The target was an integral membrane protein from Actinomycetes.

Target sequence: MRGRKVLQPGVGLAFAHGAFNIAGGLWPLVHLRSFEWVFGPKTDEWLQMTTGGLLVSAGVAQLAAAPAPRGPAQARRIGLGTALTLLAVDLVYVPKGRIRPTYLLDAAMQTGWIAAWLRTARPGRPTTA

Starting minibinder sequence (67 residues): SDEEDEREIRIVRRLLRELRAEAERQLRKVERRIEEDGGGSAVDEAARAILRSIISALEDILEMLDN

Structure prediction before any mutation:
């Protein structure tokens, strides 16, 4: 757990966000009923299974990229794409009443992932001359 | 490449501006509903608080990208 400094901010972020996406995608795939208790009933199970599976796939790709030398940049692309998509859907449909307000909690978390990734995209401060 | 990264950041910045505008529009709708209902429901109050937090975070991110 406490280890060497092999985990740079971008690598750790890729691992954390990838794990988050896998967990979120697996949740409705493994136990749809509890997912529906939080986020509302899903009349089209096929669509929920598809989106959950795609989110798992994105998270797996982020984990696979995390340890590679330039992998954090690829994980960032995946992470920003998924987070921006979910944030947009949440912002459009929660206030319209089409999905439950609990999705605004998801929107806040997706905003957090976007912020984290963009902070790592701007690291290049010179240390000293 | 560094040019690809800068292009991606520009695209993300534009999308974030659109998302902030959408969040602001939806916040105004929630605030109107609260005023019309004389304080609103607990759900509306939570929605208002969360939307304000999201908008604040998006503004901070956009400032970071502009500097």
């Amino acid at each position: 757990m406490r280890g060497r400094k092999v985990l740079q901010p971008g690598v750790g972020l890729a691992f954390a966000h990838g794990a988050f996406n896998i967990a979120g995608g697996l949740w409705p795939l493994v136990h749809l009923r509890s997912f529906e208790w939080v986020f509302g009933p899903k009349t089209d199970e096929w669509l929920q299974m598809t989106t959950g599976g795609l989110l798992v796939s994105a998270g797996v790709a982020q984990l696979a990229a995390a340890p590679a030398p330039r992998g954090p940049a690829q994980a960032r692309r995946i992470g920003l794409g998924t987070a921006l998509t979910l944030l947009a859907v949440d912002l459009v449909y929660v206030p319209k009443g089409r999905i439950r307000p609990t999705y605004l909690l998801d929107a806040a978390m997706q905003t957090g992932w976007i912020a984290a990734w963009l902070r790592t995209a701007r690291p290049g401060r010179p240390t000293t001359a | 490449s560094d040019e690809e990264d800068e292009r991606e950041i520009r695209i993300v910045r534009r999308l974030l501006r659109e998302l902030r505008a959408e969040a602001e529009r939806q916040l105004r709708k929630v605030e109107r509903r609260i005023e019309e209902d004389g304080g609103g429901s607990a759900v509306d109050e939570a929605a208002r608080a969360i939307l304000r937090s999201i908008i604040s975070a998006l503004e901070d991110i956009l400032e970071m990208l502009d500097n």

All structures and outcomes described here were predicted computationally, and none was measured in an experiment.

L15→I/R33→K was predicted to strengthen binding to the target. In helix 1 of the binder, L15 had only grazed target L84, whereas isoleucine packed against it. Position 33, on the same helix, made no persistent target contact as arginine or lysine. A closer fit of the branched nonpolar side chain at 15 was the likelier cause, although the edits were not tested separately. Both were carried forward, and this variant became the parent for subsequent edits.

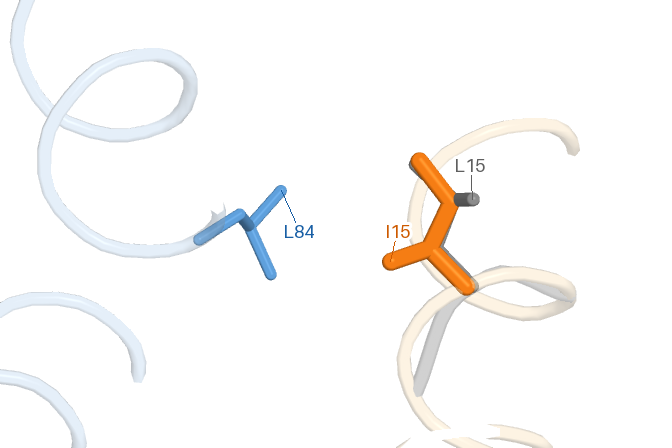
L15→I beside target L84, with the old side chain in gray, the new one in orange and the target residue in blue. Throughout, dashed lines are the polar contacts of just the one model drawn; only those that persist from model to model count as bonds in the text.

Variant E63→D/M64→S was predicted to be affinity-lowering. In binder helix 2, M64 had rested against target L118 and R119, while serine only brushed target R122. Binder E22 also lost its contact with target V92. Neither acidic residue at 63 engaged the target, so the loss of methionine's long nonpolar side chain probably mattered more. The parent was retained.

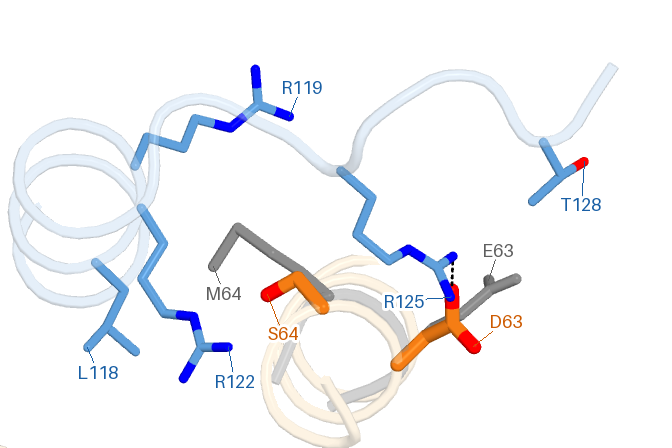
E63→D/M64→S, with target L118, R119, R122, R125 and T128.

The edit N67→Q kept computed affinity about the same. N67, in the binder's terminal loop, had made only a glancing contact with target R122, and glutamine made no lasting one, suggesting that there was little to lose here. The edit was not kept.

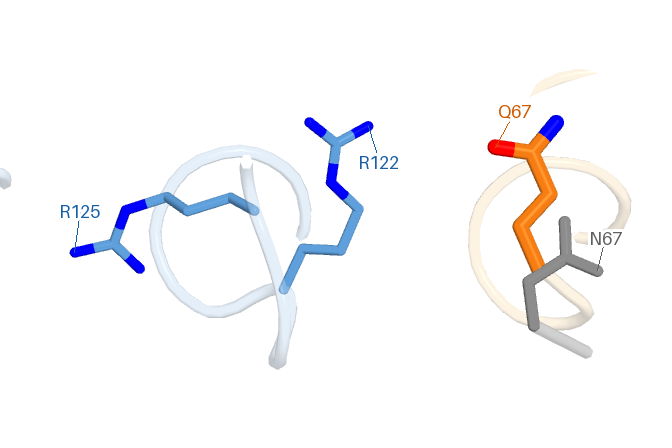
N67→Q, with target R122 and R125.

In terms of predicted binding, I15→S/E22→Y was a large step backward from the parent. Along binder helix 1, I15 had contacted target L84, and E22 had lain against target L91 and V92. The variant could not be placed reliably on the target, so its contacts were unknown. Serine may have removed useful nonpolar packing, or tyrosine may have been too bulky, but the effects could not be separated. Both edits were discarded.

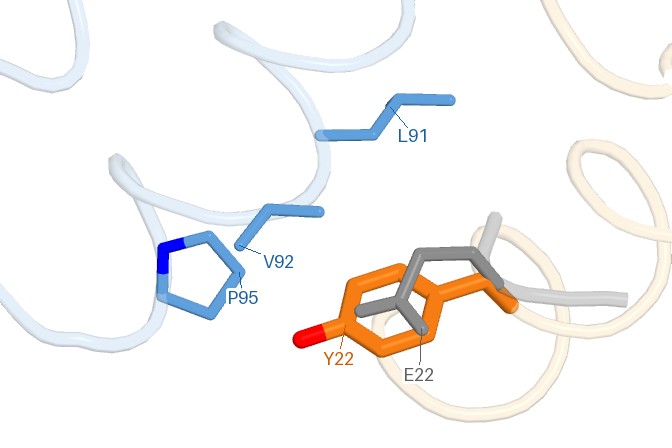
E22→Y, with target L91, V92 and P95.

L58→N/N67→S was strongly unfavorable for modelled binding. L58 in binder helix 2 had packed against target T111, while binder N67 lay at the edge of the interface by target R122. No dependable binding arrangement emerged for the variant. Since position 67 had already tolerated glutamine, suspicion fell on the polar amide introduced at 58, on a largely nonpolar helix face, although that edit was not isolated. The parent stayed in place.

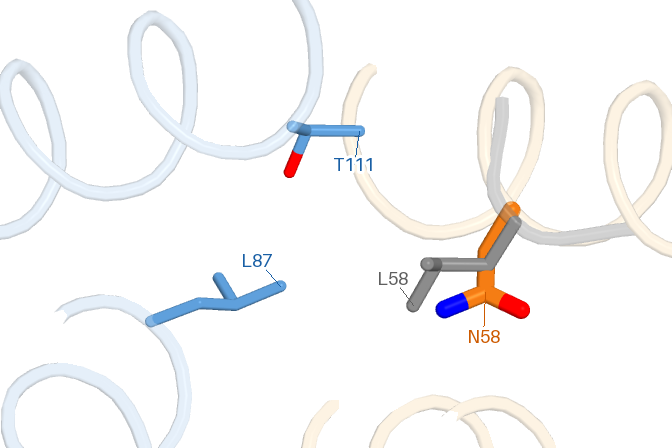
L58→N, with target L87 and T111.

L58→F weakened predicted binding to the target. Phenylalanine kept the contact with target T111 and also reached target L87. Elsewhere, target R122 gained a salt bridge with binder E6 and packing from binder I9 and L65. These added contacts did not explain the decline. Both variants at 58 were consistent with a preference for a nonpolar side chain of moderate size, and leucine was retained.

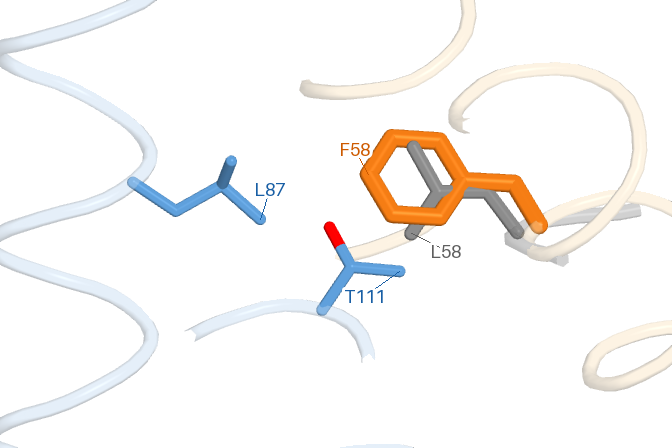
L58→F, with target L87 and T111.

Variant L65→W was classed as affinity-lowering in the predictions. Near the end of binder helix 2, leucine had only skimmed target L118 and R122, whereas tryptophan lay firmly against both. The contacts alone gave no reason for the loss, though the large indole ring may have been hard to accommodate. The edit was dropped.

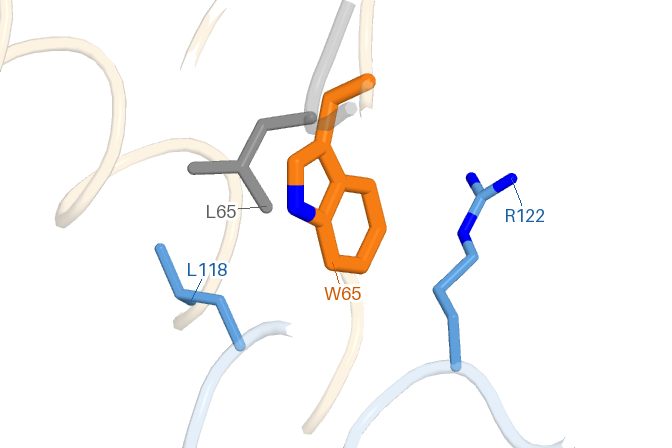
L65→W, with target L118 and R122.

The effect of I54→L on this binder was to lower computed affinity. I54, midway along binder helix 2, had sat against target A107 and A108. Leucine preserved both contacts and added target T111. Because the two side chains are alike in size and hydrophobicity, the result pointed to shape: branching close to the backbone may better suit the surface formed by the two small alanines. The parent kept I54.

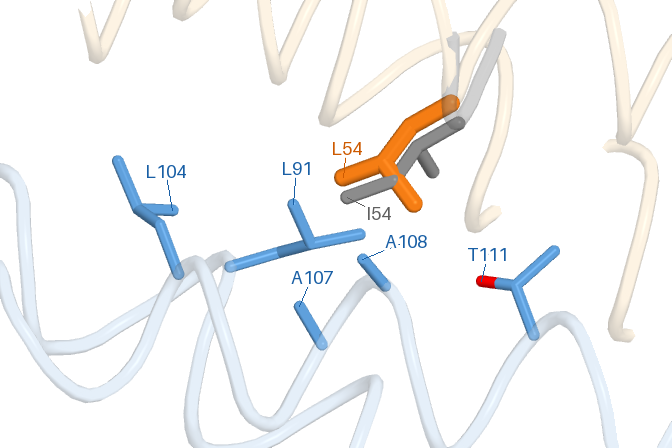
I54→L, with target L91, L104, A107, A108 and T111.

For predicted binding, Q26→F was a large improvement over the parent. In binder helix 1, glutamine had contacted only target P95, whereas phenylalanine spread across target V94, P95 and L104. Binder K29 also gained a hydrogen bond to the backbone of target P95. The aromatic ring probably covered this nonpolar patch more effectively than a polar amide could, and the neighboring hydrogen bond may have helped. This variant became the parent.

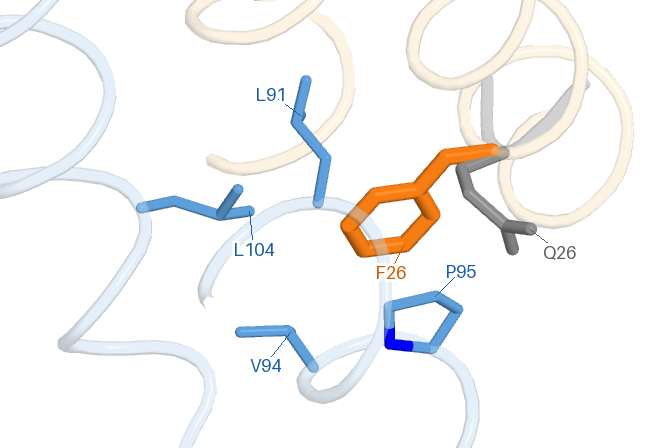
Q26→F, with target L91, V94, P95 and L104.

S56→R had essentially no effect on modelled binding. Neither serine nor arginine at this site in binder helix 2 engaged the target consistently, which probably explained why added length and positive charge were tolerated. The edit was not carried forward.

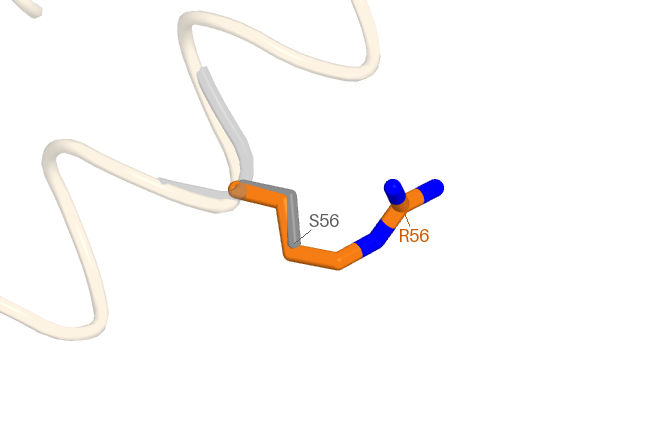
S56→R, with no target residue near enough to be drawn.

A23→I greatly weakened predicted binding to the target. Both side chains at this site in binder helix 1 contacted target L91, but with isoleucine present, the adjacent binder residue E22 lost its own contact with that leucine. New contacts appeared between binder I9 and target R122, and between binder I54 and target T111. The pattern suggested that alanine occupied a tight space, where extra bulk shifted the seating of the helices. A23 was retained.

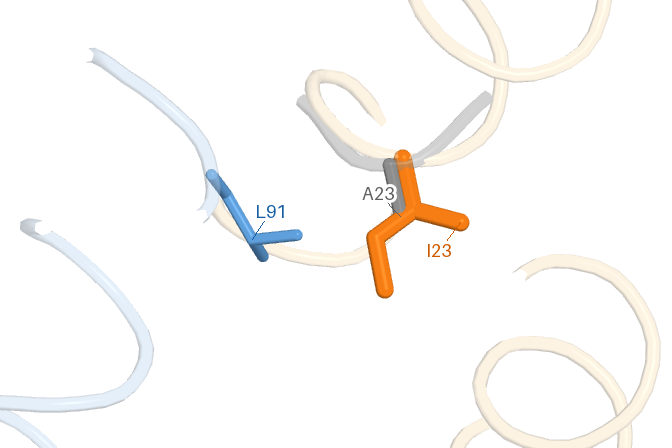
A23→I, with target L91.

Variant D66→A was predicted to be affinity-preserving. At the end of binder helix 2, neither aspartate nor alanine held a stable contact with the target, so the negative charge appeared dispensable. The parent was left as it was.

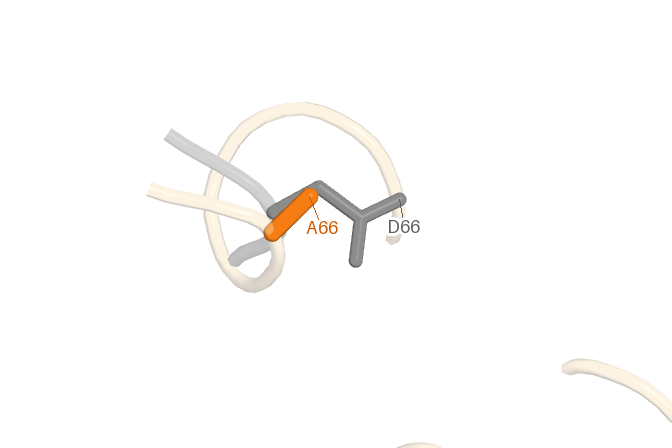
D66→A, with no target residue within drawing distance.

Together, L65→I/D66→A kept the binder's computed affinity roughly unchanged. In the current parent, L65 lay against target R122, and isoleucine contacted target L118 instead. Binder position 66 again stayed clear of the target. One peripheral contact seemed to replace another, suggesting that position 65 accepted a similarly sized aliphatic residue more readily than tryptophan. Neither edit was adopted.

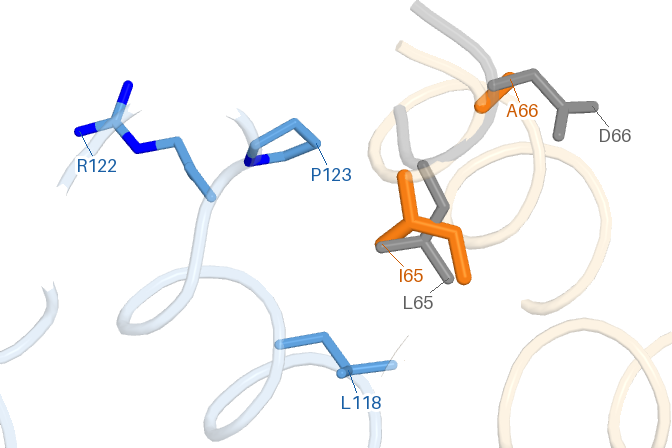
L65→I/D66→A, with target L118, R122 and P123.

In terms of modelled binding, I54→Q was a major setback relative to the parent. Glutamine kept the contact with target A107 and formed a hydrogen bond to target T111, but no longer packed against target A108. Binder E22 lost contact with target L91, while binder L65 gained contact with target L118. The hydrogen bond probably could not repay the cost of burying a polar amide and giving up isoleucine's fit, which even leucine had not matched. The edit was rejected.

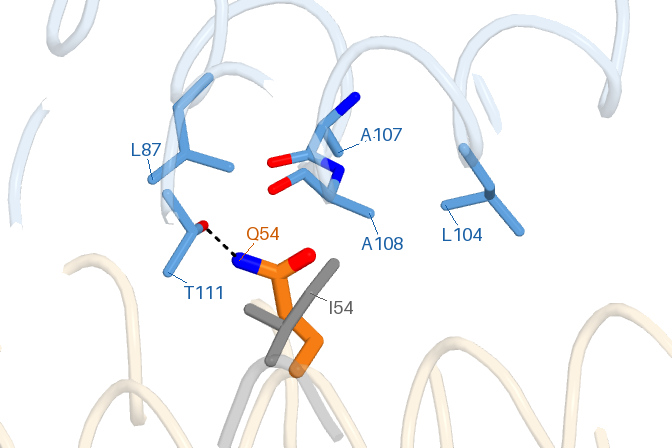
I54→Q, with target L87, L104, A107, A108 and T111.

F26→M was unfavorable for predicted binding. Methionine kept the contacts with target V94, P95 and L104 and added target L91, while binder I50 gained target L105. However, the hydrogen bond from binder K29 to the backbone of target P95 disappeared. A flexible chain may have covered the patch without holding this region in position as well as the rigid ring did. F26 remained in the parent.

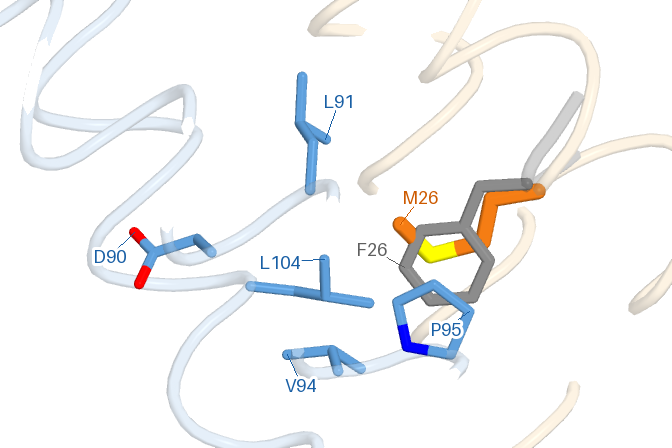
F26→M, with target D90, L91, V94, P95 and L104.

F26→I/I54→Q was predicted to weaken binding severely. The edits replaced the binder's ring against target V94, P95 and L104 and its isoleucine against target A107 and A108. The resulting complex was too uncertain for contacts to be assigned. I54→Q alone had already caused a large decline, so the contribution of F26→I could not be determined. Neither edit was kept.

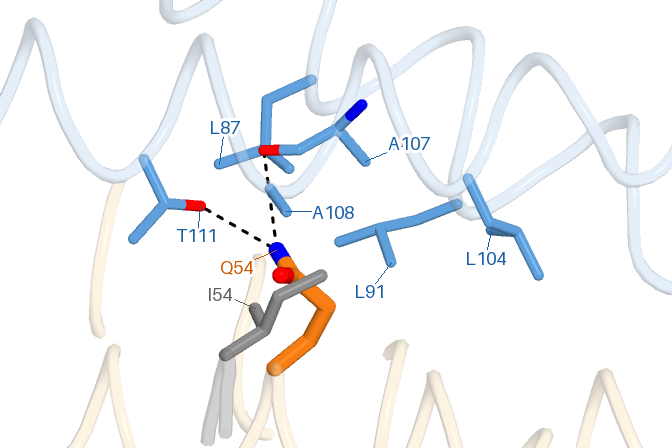
I54→Q, with target L87, L91, L104, A107, A108 and T111.

The best design overall carried L15→I/Q26→F/R33→K. Its interface was modelled with confidence, and its predicted binding was far better than that of the starting design.

Final sequence: SDEEDEREIRIVRRILRELRAEAERFLRKVERKIEEDGGGSAVDEAARAILRSIISALEDILEMLDN

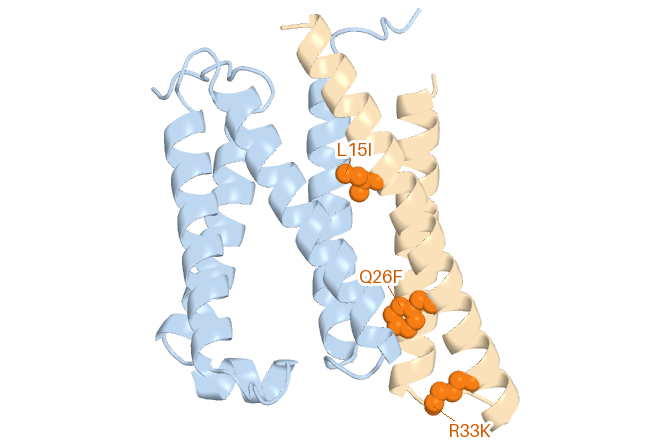
The final complex, with the target in pale blue, the binder in pale orange and the side chains that differ from the start as orange spheres.

Against this target, the predictions favored two helices with a closely fitted, largely nonpolar face. On binder helix 1, the clearest gain came from phenylalanine at 26 against target V94, P95 and L104, accompanied by the hydrogen bond from binder K29. Small alanine was preferred at 23, opposite target L91, and isoleucine probably helped at 15, opposite target L84. On binder helix 2, the preferred residues were isoleucine at 54 against target A107 and A108, leucine at 58 against target T111, and probably a long nonpolar side chain such as methionine at 64 against target L118 and R119. Binder E4, D5 and E8 supplied salt bridges to the basic patch of target R76 and R77, and binder V12, L16, L19, E22, V43, I50 and I61 added packing, although none of these was varied on its own.

The predictions argued against extra bulk at binder positions 23, 58 and 65, and against polar replacements at 54 and, less certainly, at 15, 58 and 64. The edits tested alone at 56, 66 and 67 made little difference. Several variants gained contacts yet lost predicted affinity, so side-chain shape and chemistry appeared to be better guides than added contact alone.